# A minibinder for a Pseudovibrio phage virion morphogenesis protein

The target is a phage virion morphogenesis family protein from Pseudovibrio, possibly a single domain of it.

Target sequence: MITLSLDSKGFIAAIEDVAGRVEDTATVHDIIGEVLLDETKERIREEKAPDGSSWPALHPVTLDNRRSKSGILRDTGELFRSIHKNSSAAKAEVGTNLNHPKVWVNQYGATIRPRRVPFLLIPYMGGKLAAKQITIPARPYIGIGRGDEELVKETLEGYLEGYLEE

Starting minibinder, 67 residues: QPVVVFFIPPDVDPDDPEAVEAAMERQAERLEAEGPDDEFDAALAADESAYALLDNPDDYEIEPLSR

The two are predicted to dock like this:
């Protein structure tokens, strides 16, 4: 399980003044959650970490026409669909409760070693891939992204302007 | 160590660890002498294929990278 949990009092000083003007803290956290959820899903589609850097590519095996292609965290994936927001008067959360090691392995990376046999063996193209260990690099998807704070601020300002016009 | 993942051809018995190790050694020697080819390039795709191991995580030691 990986979640990003925030409250408006701990959210960056740049938006603190605007957030304090909205008396309904549940609405503030709902707006924060919506922005963060949308940006999280968009970065997954773009295969980028929250800091704006691109995820390590699946190594481009030089001749694609002899191998199946697949993507990590494609928009139809089980992990992508599991990413949800949950908000309350106390906080906004964006994350996943999917019970599978890929949740944390994608976020943090991992080294995989066999327990009781000398090699990892993975079916691949009619034969096997064999290794004493394999490293999956980190491809972070949960976190406060570049530009998220400004987008949250702009969204709260737009809400406040609409509320006052009523 | 330049190569850590090897393609084992289907004519090698995967249940015979000595045969697998010999195939890995032959591929490593060929790579040193001749450079990469299609069989070597398969090793570079290992991180995508490694996600399949995560479906049976109790079979492996899986340690997070230091962040």

The site offers exposed strand edges around target T111 and A130, each paired with a binder strand. The binder's second helix lies across target I122, I134 and I136 and reaches the target's H59 loop, while its first helix meets target F119.

All structures and binding effects here come from evaluating modelled interfaces, not from measurement. Each step makes substitutions in the template, the best design so far.

## Step 1: M24E + L65A

Binder M24 rests on target F119 and A130, and binder L65 on target G109, A110 and T135. Here M24E + L65A keeps predicted binding about steady, and the template stands.

E24 trades its packing for a salt bridge to target K132, while A65 retains only target G109, backbone hydrogen bond included. The new charge pair may offset the lost nonpolar contact, although neither substitution is tested alone.

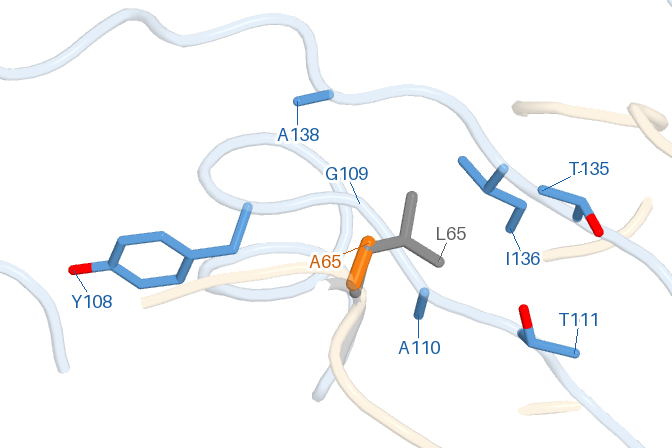
L65A near target G109, A110 and T135, with the old side chain gray, the new one orange and target residues blue. Here and below, any dashes link polar atoms that lie close in one sampled model; the discussion ignores those that don't recur across predictions.

## Step 2: V3D + L44R + A45I + E48D

Binder V3 has no stable partner. In the second helix, L44 touches target H59, A45 grazes target V61 and Y124, and E48 meets target L58. The variant is predicted to bind more tightly than the template and replaces it.

D3 hydrogen-bonds to target Q133 and T135, and R44 stays against target H59. I45 contacts target H59 and Y124, while D48 adds target T62 and a salt bridge to target R66. Polar pairing and fuller packing may both contribute, but their shares cannot be separated.

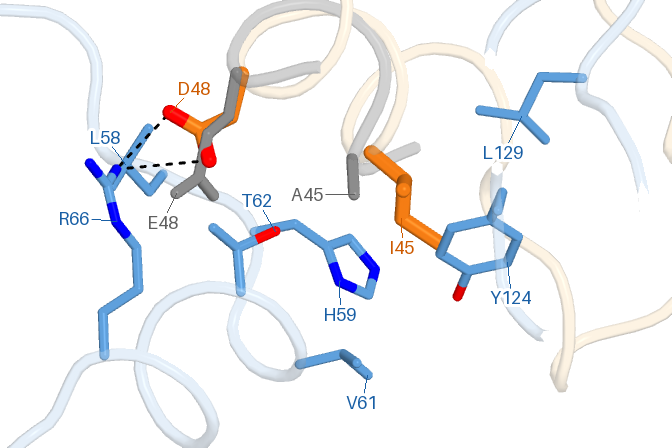
E48D and A45I with target L58, H59, T62, R66 and Y124.

## Step 3: E63S

Binder E63 pairs its backbone with target T111 and its charge with target R113. When E63S is introduced, predicted binding holds steady, and the template keeps E63.

Serine preserves the backbone bond but gives up the salt bridge, and binder E61 shifts from target R115 toward R113. The bridge appears dispensable while the strands stay paired.

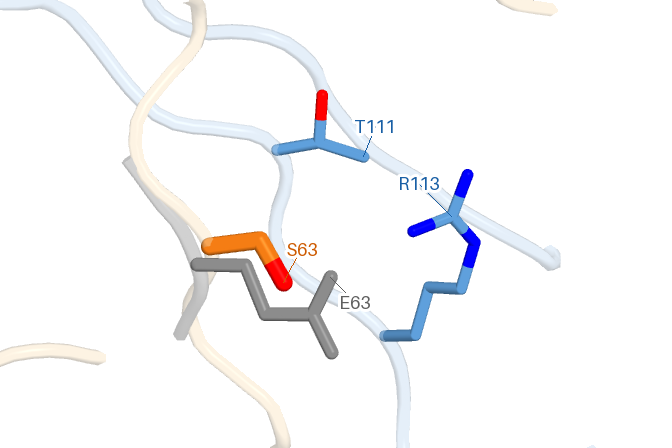
E63S beside target T111 and R113.

## Step 4: L54Y

Binder L54, in the second helix, nestles against target K102 and V105. Here L54Y lowers predicted binding and is not kept.

The tyrosine lies against target H100 and I112 instead, and earlier residues of the helix lose contact with target Y124, I134 and P137. The larger, rigid ring probably fits the leucine's niche poorly and disturbs the seating of the helix.

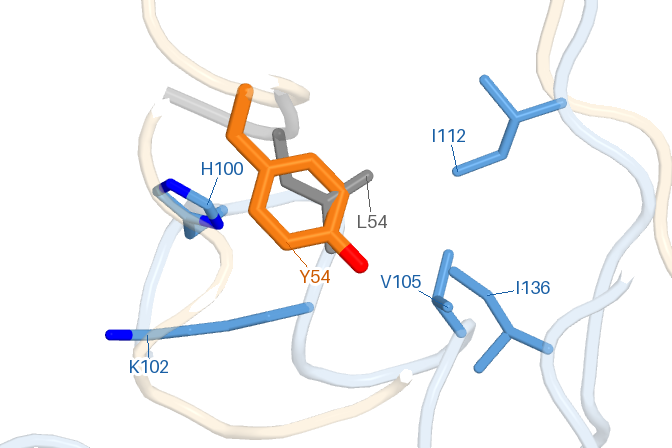
L54Y among target H100, K102, V105 and I112.

## Step 5: F7D + E63V + L65Q + S66E

Binder F7 touches target Y124 and G127. Near the binder's other end, E63 bonds to target T111 and R113, L65 covers target G109, A110 and T135, and S66 brushes target Y108. The variant is predicted to bind far less tightly than the template and is dropped.

No reliable bound arrangement emerges, so new contacts cannot be assigned. Making the hydrophobic positions 7 and 65 polar could loosen both strand pairings, but this is conjecture.

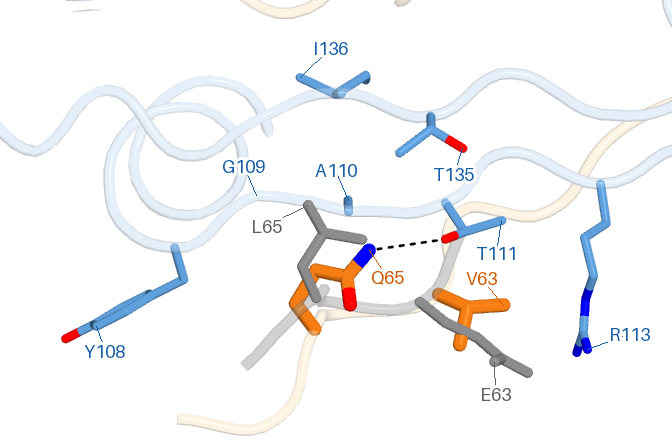
L65Q and E63V with target G109, T111, R113 and T135.

## Step 6: F7I

Binder F7, in the first strand, leans on target Y124 and G127. With F7I in place, predicted binding is essentially unchanged, and F7 stays.

I7 and neighbouring I8 now meet target L129, while binder V5 and P10 lose target A131 and G126, respectively. An aromatic ring seems unnecessary if another hydrophobic side chain finds a nearby partner.

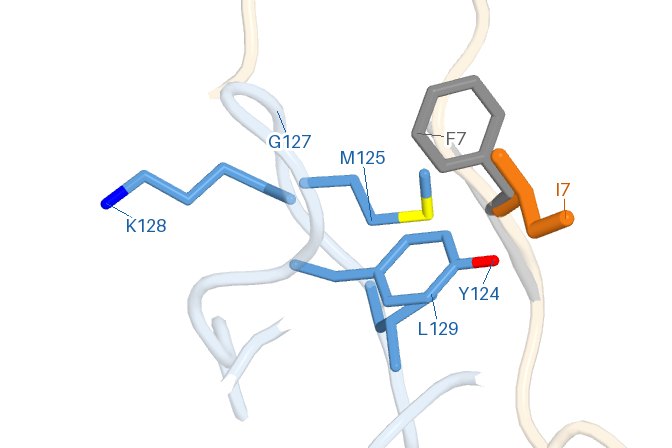
F7I near target Y124, G127 and L129.

## Step 7: I45V

Binder I45 sits against target H59 and Y124. Here I45V leaves predicted binding about level, so the template retains isoleucine.

Valine keeps both partners, adds target V61 and makes a backbone hydrogen bond to target T62. Either β-branched side chain apparently covers this patch adequately.

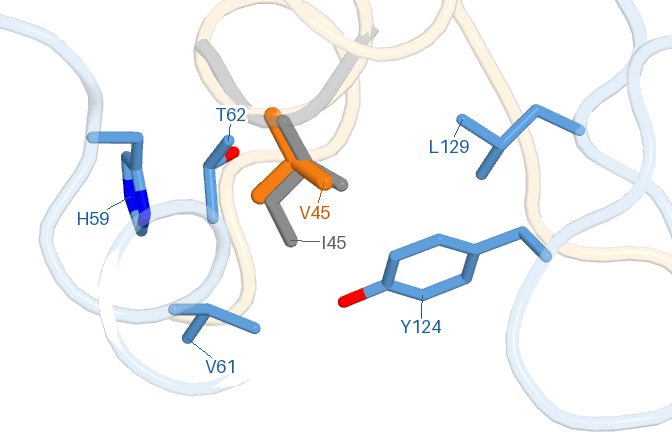
I45V with target H59, V61, T62 and Y124.

## Step 8: I8A

Binder I8 pairs its backbone with target K128 and lays its side chain over target K128 and A130. When I8A is introduced, predicted binding declines sharply, and the substitution is rejected.

Alanine keeps the backbone bond but no longer reaches target A130, and binder P10 and E21 lose target G126 and F119, respectively. Isoleucine's bulk and preference for strand conformations probably hold this region in place.

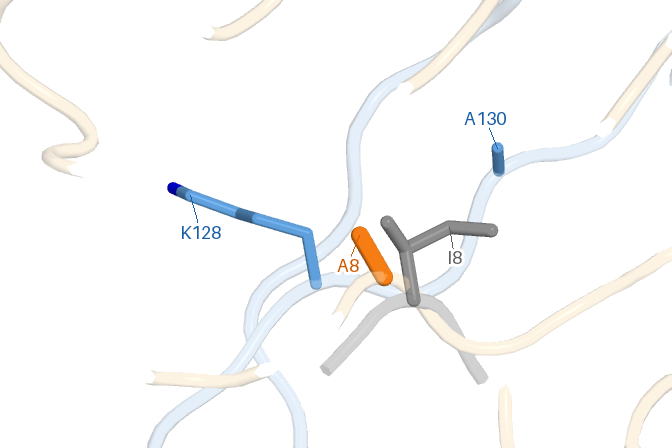
I8A beside target K128 and A130.

## Step 9: M24F + L53I + L54F + E61Y

Binder M24 contacts target F119 and A130; L53, target I112, L120 and I122; L54, target K102 and V105; and E61, target R113 and R115. The variant is expected to bind less tightly than the template and is set aside.

The binder shifts. F24 has no lasting partner, I53 keeps only target I112, and binder D3 loses its hydrogen bonds to target T135. F54 spreads over target H100, V105, I112 and I136, and Y61 over target R113 through R115. The added bulk may displace the binder, though no single substitution can be blamed.

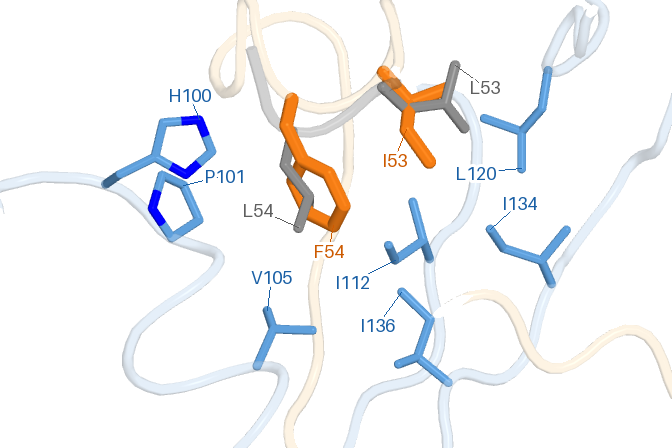
L54F and L53I among target H100, V105, I112, L120 and I136.

## Step 10: S49L

Binder S49, midway along the second helix, only just reaches target I122. Here S49L raises predicted binding and joins the template.

Leucine settles against target I122 and Y124. The likely reason is that it buries a hydrophobic surface that the short, polar serine leaves poorly covered.

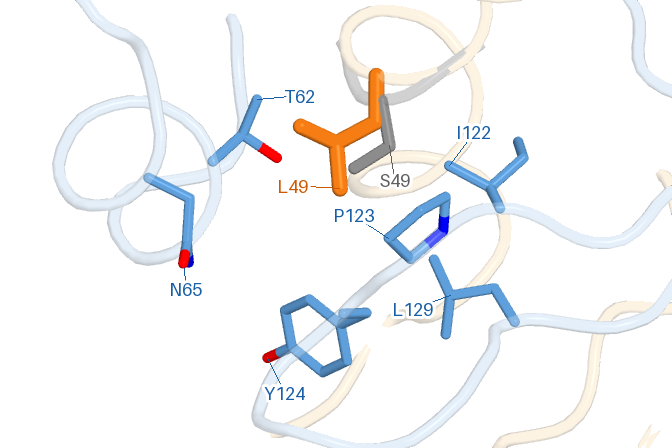
S49L with target T62, I122 and Y124.

## Step 11: E61K + P64V

In the binder's second strand, E61 pairs with the backbone of target R113 and touches target R115, while P64 rests on target W104. The modelled complex is less tight than the template's, and the pair is discarded.

K61 keeps the backbone bond and lies against both arginines. V64 adds target Y108, while binder D55 loses its hydrogen bond to target H100. Repulsion between lysine and the arginines is plausible, although removing proline's rigidity could also matter.

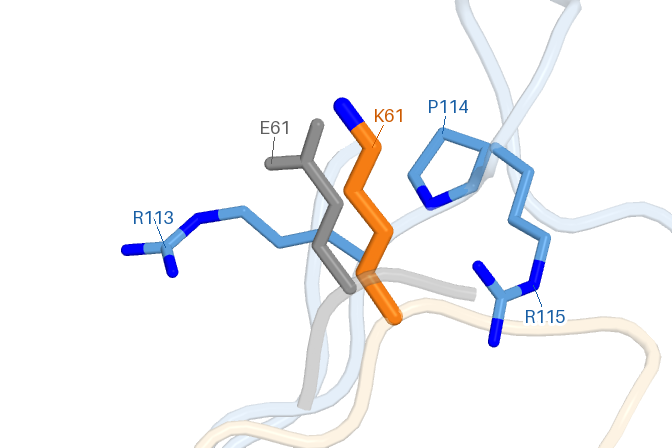
E61K beside target R113, P114 and R115.

## Step 12: D41L + A46M

Binder D41, in a loop, touches target H59, and binder A46 faces target I134. When D41L + A46M is introduced, predicted binding declines, leaving the template as it is.

L41 finds no consistent partner, whereas M46 extends to target I122 and L129 as well as I134. An exposed leucine or a crowded methionine could be responsible; wider contact need not mean a better fit.

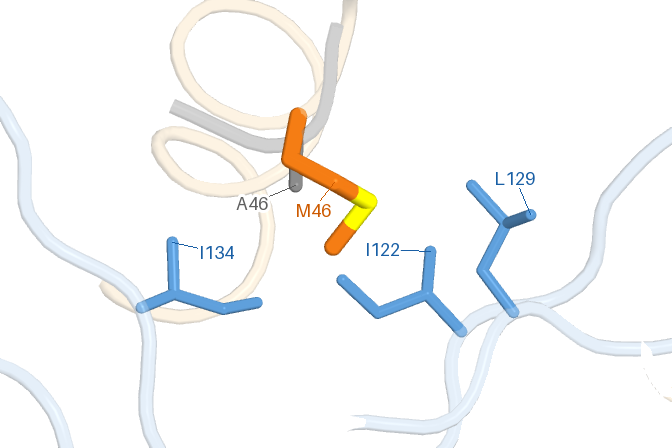
A46M among target I122, L129 and I134.

## Step 13: I45A + Y51E

Binder I45 meets target H59 and Y124. Binder Y51 lies against target K102, N106 and I136 and hydrogen-bonds to that asparagine. Here I45A + Y51E weakens predicted binding and is not adopted.

A45 touches target L129 instead, and E51 disengages. Glutamate probably cannot replace a ring that supplies both packing and a well-placed hydroxyl, but the smaller residue at 45 may share the cost.

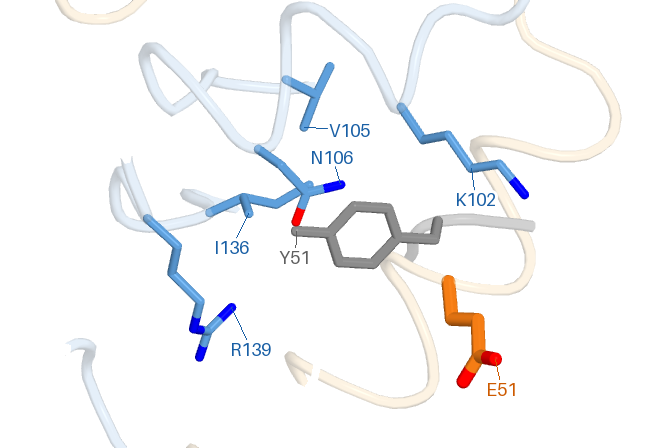
Y51E near target K102, N106 and I136.

## Step 14: D3N + F7E + L54Q + E61N

Binder D3 hydrogen-bonds to target Q133 and T135. Binder F7 contacts target Y124, G127 and L129; L54, target P101, K102 and V105; and E61, target R113 and R115. The variant is computed to bind much less tightly than the template and goes no further.

N3 loses target Q133 but holds T135, and N61 keeps its predecessor's contacts. E7 retains only target L129, while Q54 leaves the leucine's niche for target H100. Lost hydrophobic packing at 7 and 54 is a likely, though unisolated, cause.

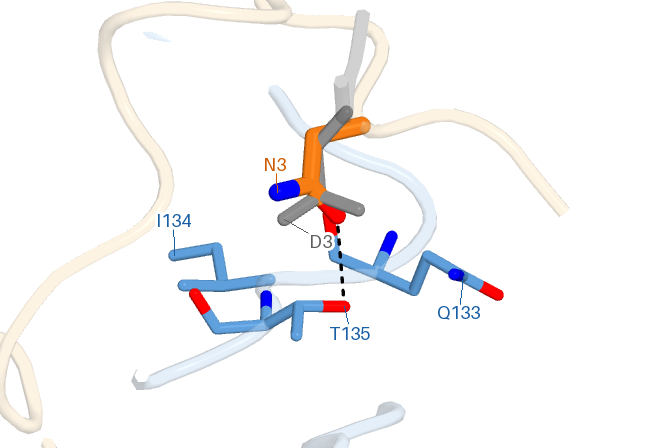
D3N beside target Q133, I134 and T135.

## Step 15: F6Y + D47A

Binder F6 pairs with the backbone of target A130. Binder D47 touches target P137 and forms a salt bridge with target R139. When F6Y + D47A is introduced, predicted binding improves, and both substitutions are carried forward.

Y6 makes the same backbone bond, while A47 merely skims target I134 through P137. These contacts do not explain the gain. Binder D48 pairs with target R139 in the resulting design, which may make up for the lost bridge.

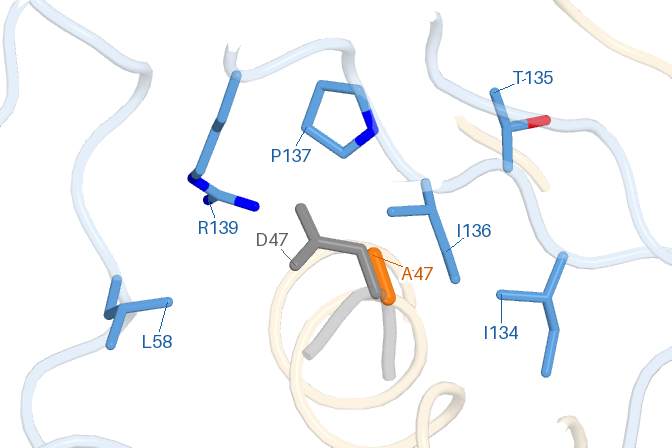
D47A with target I134, P137 and R139.

## Step 16: M24L

Binder M24, in the first helix, spans target F119 and A130. Here M24L reduces predicted binding, so methionine remains.

Leucine reaches only target F119, and binder I8 and V20 lose their packing against target K128 and F119, respectively. Losing target A130 is an incomplete explanation, since the E24 variant of step 1 tolerates it. Leucine's branched shape may disturb its neighbours without offering a compensating salt bridge.

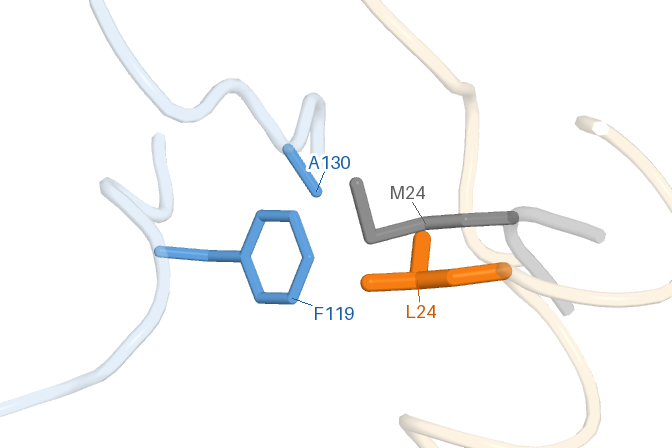
M24L beside target F119 and A130.

## The resulting design

The best design, from step 15, carries V3D + F6Y + L44R + A45I + D47A + E48D + S49L and is predicted to bind far better than the start.

Final sequence: QPDVVYFIPPDVDPDDPEAVEAAMERQAERLEAEGPDDEFDAARIAADLAYALLDNPDDYEIEPLSR

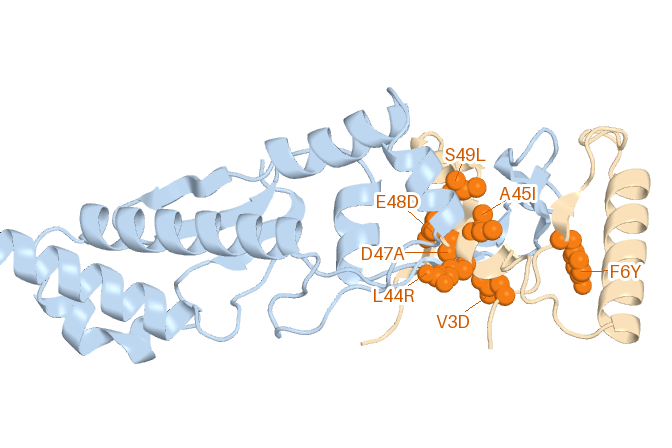
The whole final complex, with the target pale blue, the binder pale orange and side chains that differ from the start as orange spheres.

## What this target wants from a binder

The predictions favor backbone pairing along both target strand edges, supported by a helix with closely fitted hydrophobic side chains. Single substitutions give the clearest preferences: isoleucine at binder position 8 over target K128 and A130, leucine at 49 against target I122 and Y124, leucine at 54 against target K102 and V105, and methionine over leucine at 24. Binder position 7 accepts phenylalanine or isoleucine, 45 accepts isoleucine or valine, and 63 can spare its salt bridge.

Grouped substitutions lend more tentative support to binder D3 for hydrogen bonds to target Q133 and T135, binder D48 near the target's arginines, and binder Y51 against target N106 and I136. Binder Y6 and A47 are favored as a pair.

The predictions argue against trimming binder position 8 to alanine or putting an aromatic ring at 54. Less certainly, they disfavor acidic residues at 7 or 51, glutamine at 54, lysine at 61 beside target R113 and R115, and large hydrophobic residues at 41 and 46 together.